# Minibinder substitutions against a Halorubraceae PilT domain protein

The binder covers a surface of the Halorubraceae PilT domain protein that comprises a nonpolar patch, an adjoining loop, a helix bearing acidic side chains, and the C-terminal tail. This 94-residue minibinder meets it mainly through its first and third helices. All structures and binding effects are computed rather than measured, and may be mistaken.

Target sequence: MSDGSAPVFDTSSLVAVLLDDDTPGLPVLFDGHVLDLTFYEAGNVLWKVHALQDRTSPEEHAEFVSLIPDLRREMVVHDLDEIGFEAVMDVATRTELTFYDAAYVVCAEDLETTLVTEDRELCEVDSTTVSTTRLRDLS

Starting binder sequence: SSPAESRRLAQLEVAERFRATVGRILEAVLNGEVGDLSEEDYEYAVRFNRRLYERLSELIRRLANAGEDDVPELNAIFNEQFLDYLRFRRRMRR

Backbone model:
Amino acid sequence: MSDGSAPVFDTSSLVAVLLDDDTPGLPVLFDGHVLDLTFYEAGNVLWKVHALQDRTSPEEHAEFVSLIPDLRREMVVHDLDEIGFEAVMDVATRTELTFYDAAYVVCAEDLETTLVTEDRELCEVDSTTVSTTRLRDLS
Amino acid sequence: SSPAESRRLAQLEVAERFRATVGRILEAVLNGEVGDLSEEDYEYAVRFNRRLYERLSELIRRLANAGEDDVPELNAIFNEQFLDYLRFRRRMRR
């Protein structure tokens, strides 16, 4: 329960806050950390849910479309230069995570904070120093 | 613990952090640390952050004392306060 650094959110957890009713809600993202790619991936998910799956109303979609830029401006966005390409590759190789999952791990390790994810495989990796949690367990 | 209790605890932690940040913003504005604000923007920033700090303080008190049946309403109130904050930030960027 450290308050020294807010957690890192991957795309799965960010979109779950937006789309799923059984979450702590938008304010949990306050001061949260993400990667520069996270918002592109979130945009793709929101587009699929609306345009391909017809699972959001026009009003809901418009709300999400306006919200994403605000979240990007307020959250702490990290890029590959900050976290280090070699560090990410080393973690990916050692853990057999995807390169993107390894990037979230490195980000959370550098910040000495928790990685919030809904990806079961990422939650189950033993070979990192990062504590992972799901949104439902965040406190 | 129940989903509502877990959500209450998560919201309380975030609300306390958020209030602290609003307090730091208010102090920065009052101390002239926010750069060159017009008189209108200065007055708005002071008024907005003072009010939001008070609203968050009341929310924190209510969350601390909430039963499970109260949590959905309190979460909706918190979401609205967060959206108000985002609108404030958007205005100040203009």

Each design makes substitutions in the running best, initially the starting binder.

## The nonpolar patch and adjoining loop

Design 1 makes S6R+F78Y. Binder Ser6 grazes target Arg136 and Leu138, and Phe78 rests on target Pro27. The predicted complex is about as tight as with the running best, which stays. Arg6 forms a salt bridge with target Asp137, and Tyr78 adds target Pro24 and Gly25. These contacts may only repay the cost of removing water from polar groups.

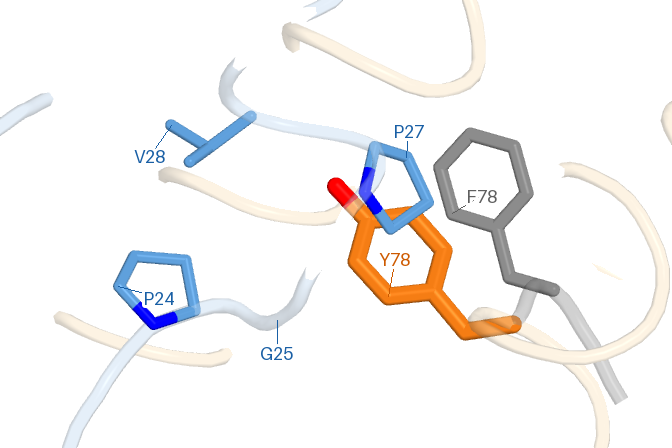
F78Y, with the old side chain gray, the new one orange, and target Pro24, Gly25, Pro27 and Val28 blue. Throughout, dashed lines are the polar contacts of just the one model drawn; the description keeps to bonds found in a majority of the models.

Design 2 makes F78I+Y85F, where binder Phe78 meets target Pro27 and Tyr85 meets target Phe30. The predicted effect on affinity is beneficial, and this becomes the running best. Ile78 only brushes Pro27, Phe85 keeps Phe30, and binder Phe18 shifts from Phe30 to Pro27. Losing the hydroxyl may suit the nonpolar patch, but neither substitution is isolated.

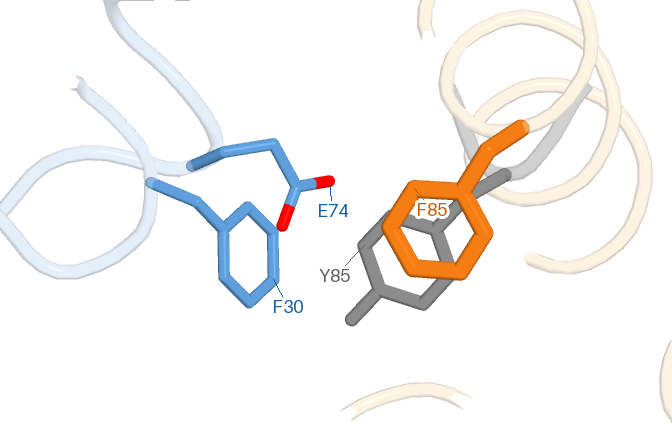
Y85F beside target Phe30 and Glu74.

Design 3 makes S6N+R7F. Binder Ser6 has no steady partner, and Arg7 lies against target Asp22. The variant is expected to bind much less strongly than the running best. Asn6 remains unengaged, while Phe7 meets target Asp22 and Thr23. Losing a positive charge near Asp22 may be costly when the ring finds only polar neighbors.

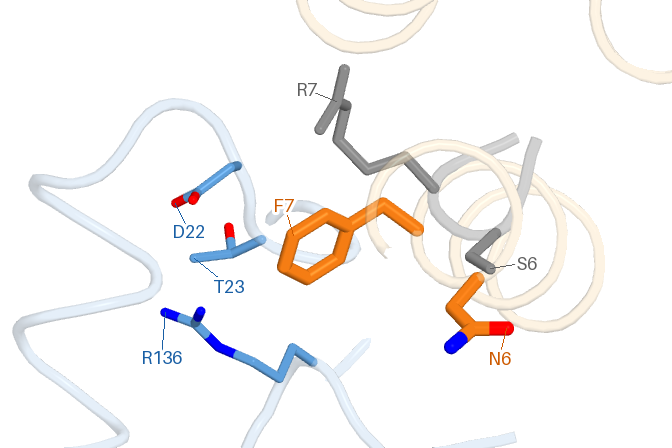
S6N+R7F beside target Asp22, Thr23 and Arg136.

Design 4 makes R7F+N79Q. Binder Arg7 touches target Asp22, and Asn79 hydrogen-bonds to the target Leu26 backbone. The modelled complex is much looser than with the running best. Gln79 keeps that bond, and Phe7 again meets Asp22 and Thr23. The ring's polar surroundings or the longer amide could be responsible.

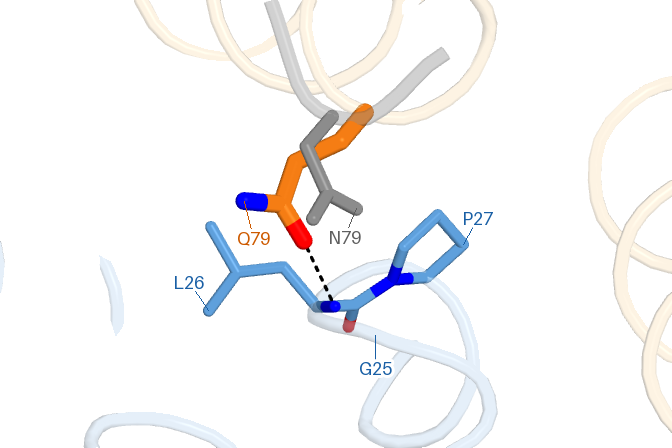
N79Q beside target Gly25, Leu26 and Pro27.

Design 5 makes S6N+I78F, replacing the binder's unengaged Ser6 and the Ile78 that brushes target Pro27. The computed effect on affinity is detrimental. Phe78 regains fuller contact with Pro27, Asn6 grazes target Leu138 and Ser139, and binder Phe18 returns to target Phe30. Reversing the rearrangement of design 2 may contribute, as may Asn6.

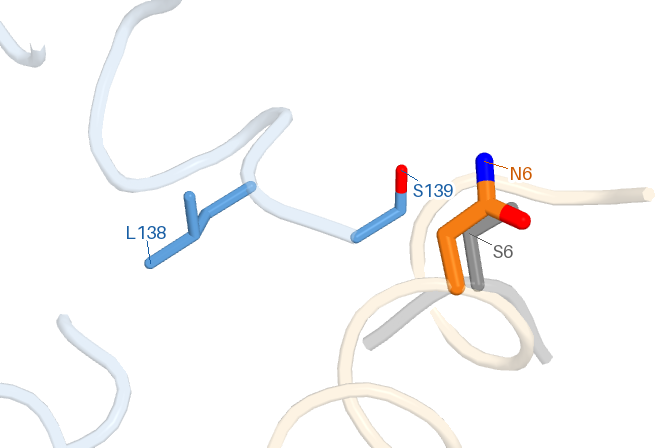
S6N beside target Leu138 and Ser139, with the old binder laid onto the new pose.

Design 6 makes V14A+F18L. Binder Val14 sits against target Pro27 and Val28, and Phe18 against Pro27. The variant is predicted to bind far more weakly than the running best. Ala14 keeps its partners and Leu18 moves to target Phe30, but the smaller side chains probably fill the interface less completely.

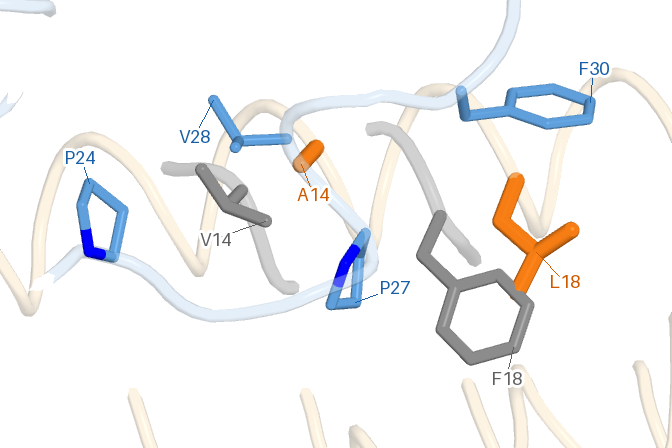
V14A+F18L beside target Pro24, Pro27, Val28 and Phe30.

Design 7 makes F18Y+R93L. Binder Phe18 touches target Pro27, while Arg93 lies against target Arg73 and forms a salt bridge with Glu74. The predicted complex is much looser than with the running best. Tyr18 keeps Pro27 and Leu93 keeps Arg73, but the bridge disappears. That loss, or the added hydroxyl, may outweigh relief of the repulsion between arginines.

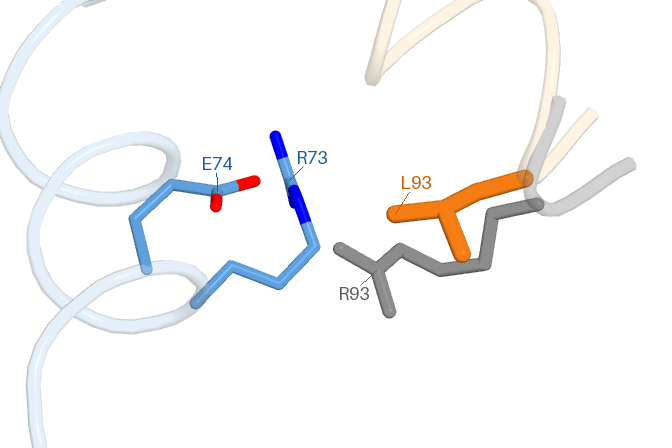
R93L beside target Arg73 and Glu74.

Design 8 makes R7F+I78F, where binder Arg7 touches target Asp22 and Ile78 brushes target Pro27. The expected effect on affinity is beneficial, and this becomes the running best. Phe78 rests on Pro27, and Phe7 reaches target Pro24 and Arg136 as well as Asp22 and Thr23. Binder Ser6 now hydrogen-bonds to the backbone of target Arg136 and Leu138, and binder Ala10 meets Leu138.

Both substitutions appear in earlier, poorer designs, so context seems to matter. With Ser6 and Asn79 retained, Phe78 may favor a pose that seats Phe7 between the target's loop and tail.

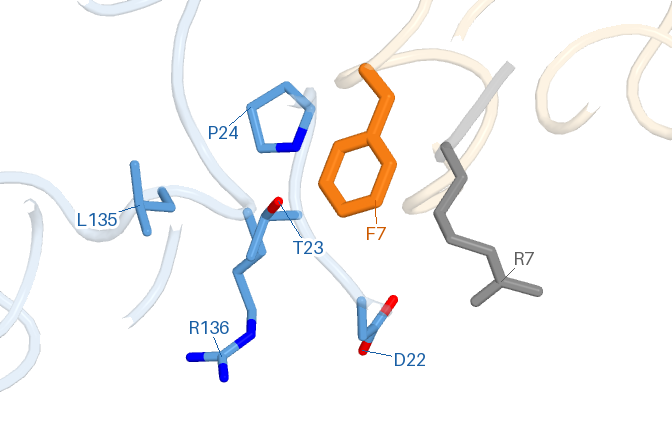
R7F beside target Asp22, Thr23, Pro24, Leu135 and Arg136.

## The central backbone and C-terminal tail

Design 9 makes N79Y+L86K. Binder Asn79 bonds to the target Leu26 backbone, and Leu86 lies against target Asp70 and Glu74. The complex is predicted to be far looser than with the running best. No reliable pose emerges, so the new contacts are unknown. Tyrosine may be too bulky for the backbone site, even if lysine complements the nearby acids.

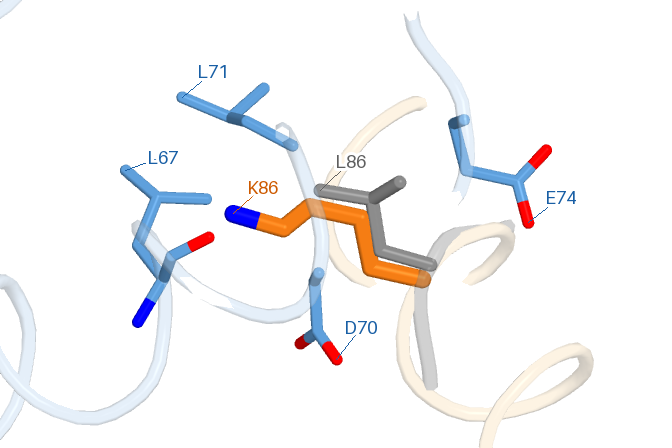
L86K beside target Leu67, Asp70, Leu71 and Glu74, with the variant laid onto the earlier pose.

Design 10 makes A10Y+N79D, where binder Ala10 touches target Leu138 and Asn79 bonds to target Leu26. The predicted effect on affinity is strongly detrimental. The binder cannot be placed with confidence. Tyrosine could crowd the tail, and aspartate lacks asparagine's side-chain hydrogen-bond donor.

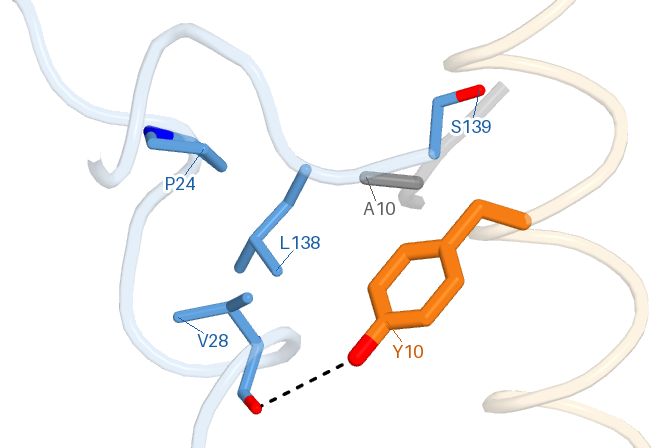
A10Y beside target Pro24, Val28, Leu138 and Ser139.

Design 11 makes F7D+F85M. Binder Phe7 spans the target's loop and Arg136, while Phe85 now only skims target Phe30 and Glu74. The modelled variant binds much less strongly than the running best. Met85 skims the same residues, but Asp7 scarcely reaches target Pro24, and binder Ser6 loses its bonds to the tail. Removal of the ring and repulsion from target Asp22 are plausible causes.

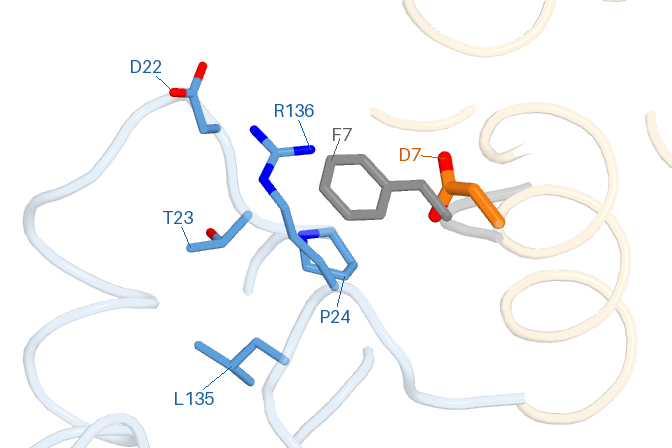
F7D beside target Asp22, Thr23, Pro24 and Arg136.

Design 12 makes V14F+F82M. Binder Val14 touches target Pro27 and Val28, and Phe82 nestles among target Leu26, Pro27, Phe30 and Leu71. The computed complex is much looser than with the running best. Phe14 trades Pro27 for target Leu138, Met82 loses Leu71, and binder Ser6 releases the tail. Extra bulk at 14 may displace the tail, while methionine may underfill the patch.

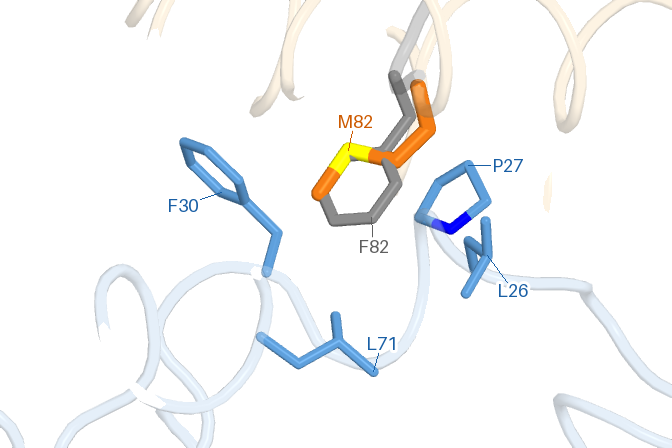
F82M beside target Leu26, Pro27, Phe30 and Leu71.

## The polar rim

Design 13 makes N75D+L83K. Binder Asn75 bonds to the target Thr23 backbone, and Leu83 touches target Leu26. The expected effect on affinity is strongly detrimental. Asp75 bonds to the target Gly25 backbone instead, and Lys83 keeps Leu26 while adding a salt bridge to target Glu63. The bridge apparently cannot offset other changes, including loss of binder Ser6's bonds to the tail.

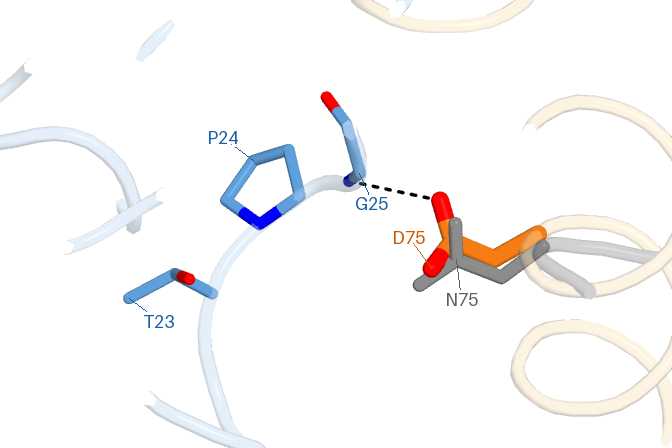
N75D beside target Thr23, Pro24 and Gly25.

Design 14 makes R89I+R90A. Binder Arg89 forms a salt bridge with target Glu74, while Arg90 pairs with target Asp70 and hydrogen-bonds to Ser66. The variant is predicted to bind far less strongly than the running best. Its pose is uncertain, but neither new side chain can pair with an acid, which likely accounts for the decline.

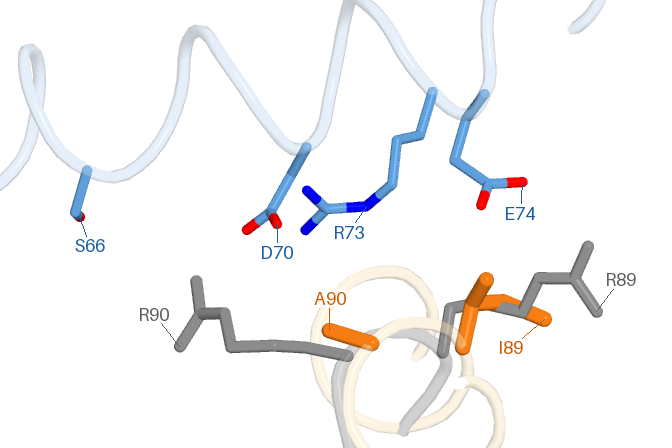
R89I+R90A beside target Ser66, Asp70, Arg73 and Glu74.

Design 15 makes E13L+R17L. Binder Glu13 grazes target Ser2 and Ser139, and Arg17 bonds to the target Phe30 backbone. The complex is expected to be much looser than with the running best. No dependable pose is available. Leucine's side chain cannot supply that bond, and the pair may also remove a stabilizing charge interaction within the binder's helix.

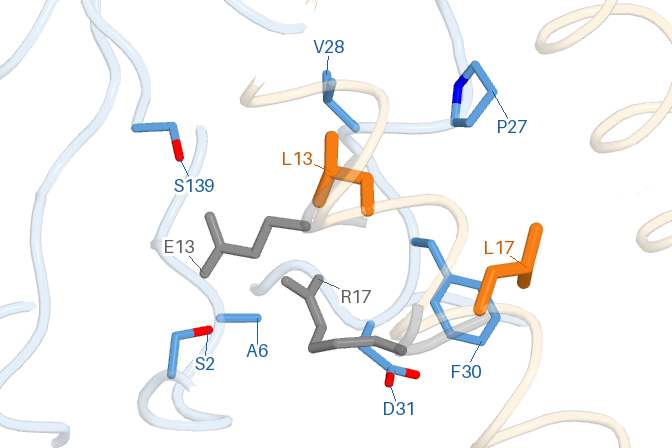
E13L+R17L beside target Ser2, Phe30, Asp31 and Ser139, with the variant laid onto the earlier pose.

Design 16 makes F78W+R90H. Binder Phe78 rests on target Pro27, and Arg90 engages target Ser66 and Asp70. The predicted effect on affinity is strongly detrimental. Trp78 keeps Pro27 and bonds to the target Pro24 backbone, but binder Val14 loses Pro27, and His90 only grazes target Asp70 and Arg73. The lost salt bridge and crowding by the larger ring may both contribute.

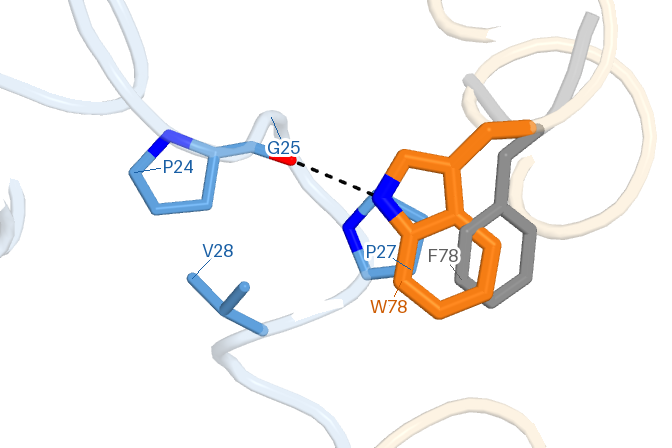
F78W beside target Pro24, Gly25, Pro27 and Val28.

## The whole interface

Design 8 is the best overall and is predicted to bind far better than the start. Because position 78 reverts to phenylalanine, its net change is R7F+Y85F.

Final binder sequence: SSPAESFRLAQLEVAERFRATVGRILEAVLNGEVGDLSEEDYEYAVRFNRRLYERLSELIRRLANAGEDDVPELNAIFNEQFLDFLRFRRRMRR

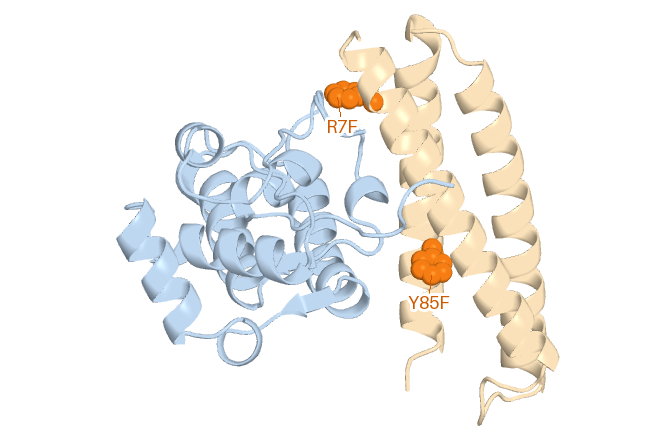
The final complex, with the target pale blue, the binder pale orange, and the R7F+Y85F side chains as orange spheres.

The predictions favor a closely fitted nonpolar center, with binder Val14, Phe18, Phe78 and Phe82 covering the patch around target Pro27 and Phe30, and Phe85 alongside. They favor Phe7 when it spans the target's loop and tail, accompanied by small Ser6 and Ala10. Around this center they favor binder Arg17, Asn75 and Asn79 for bonds to the target backbone, and Arg89, Arg90 and Arg93 opposite target Asp70 and Glu74.

They disfavor designs that shrink or overfill the center, put aspartate at binder position 7, 75 or 79, or remove the arginines facing the acidic helix. An added salt bridge or hydrogen bond does not by itself ensure a predicted gain. Because the substitutions come in pairs, these preferences at individual positions remain inferences.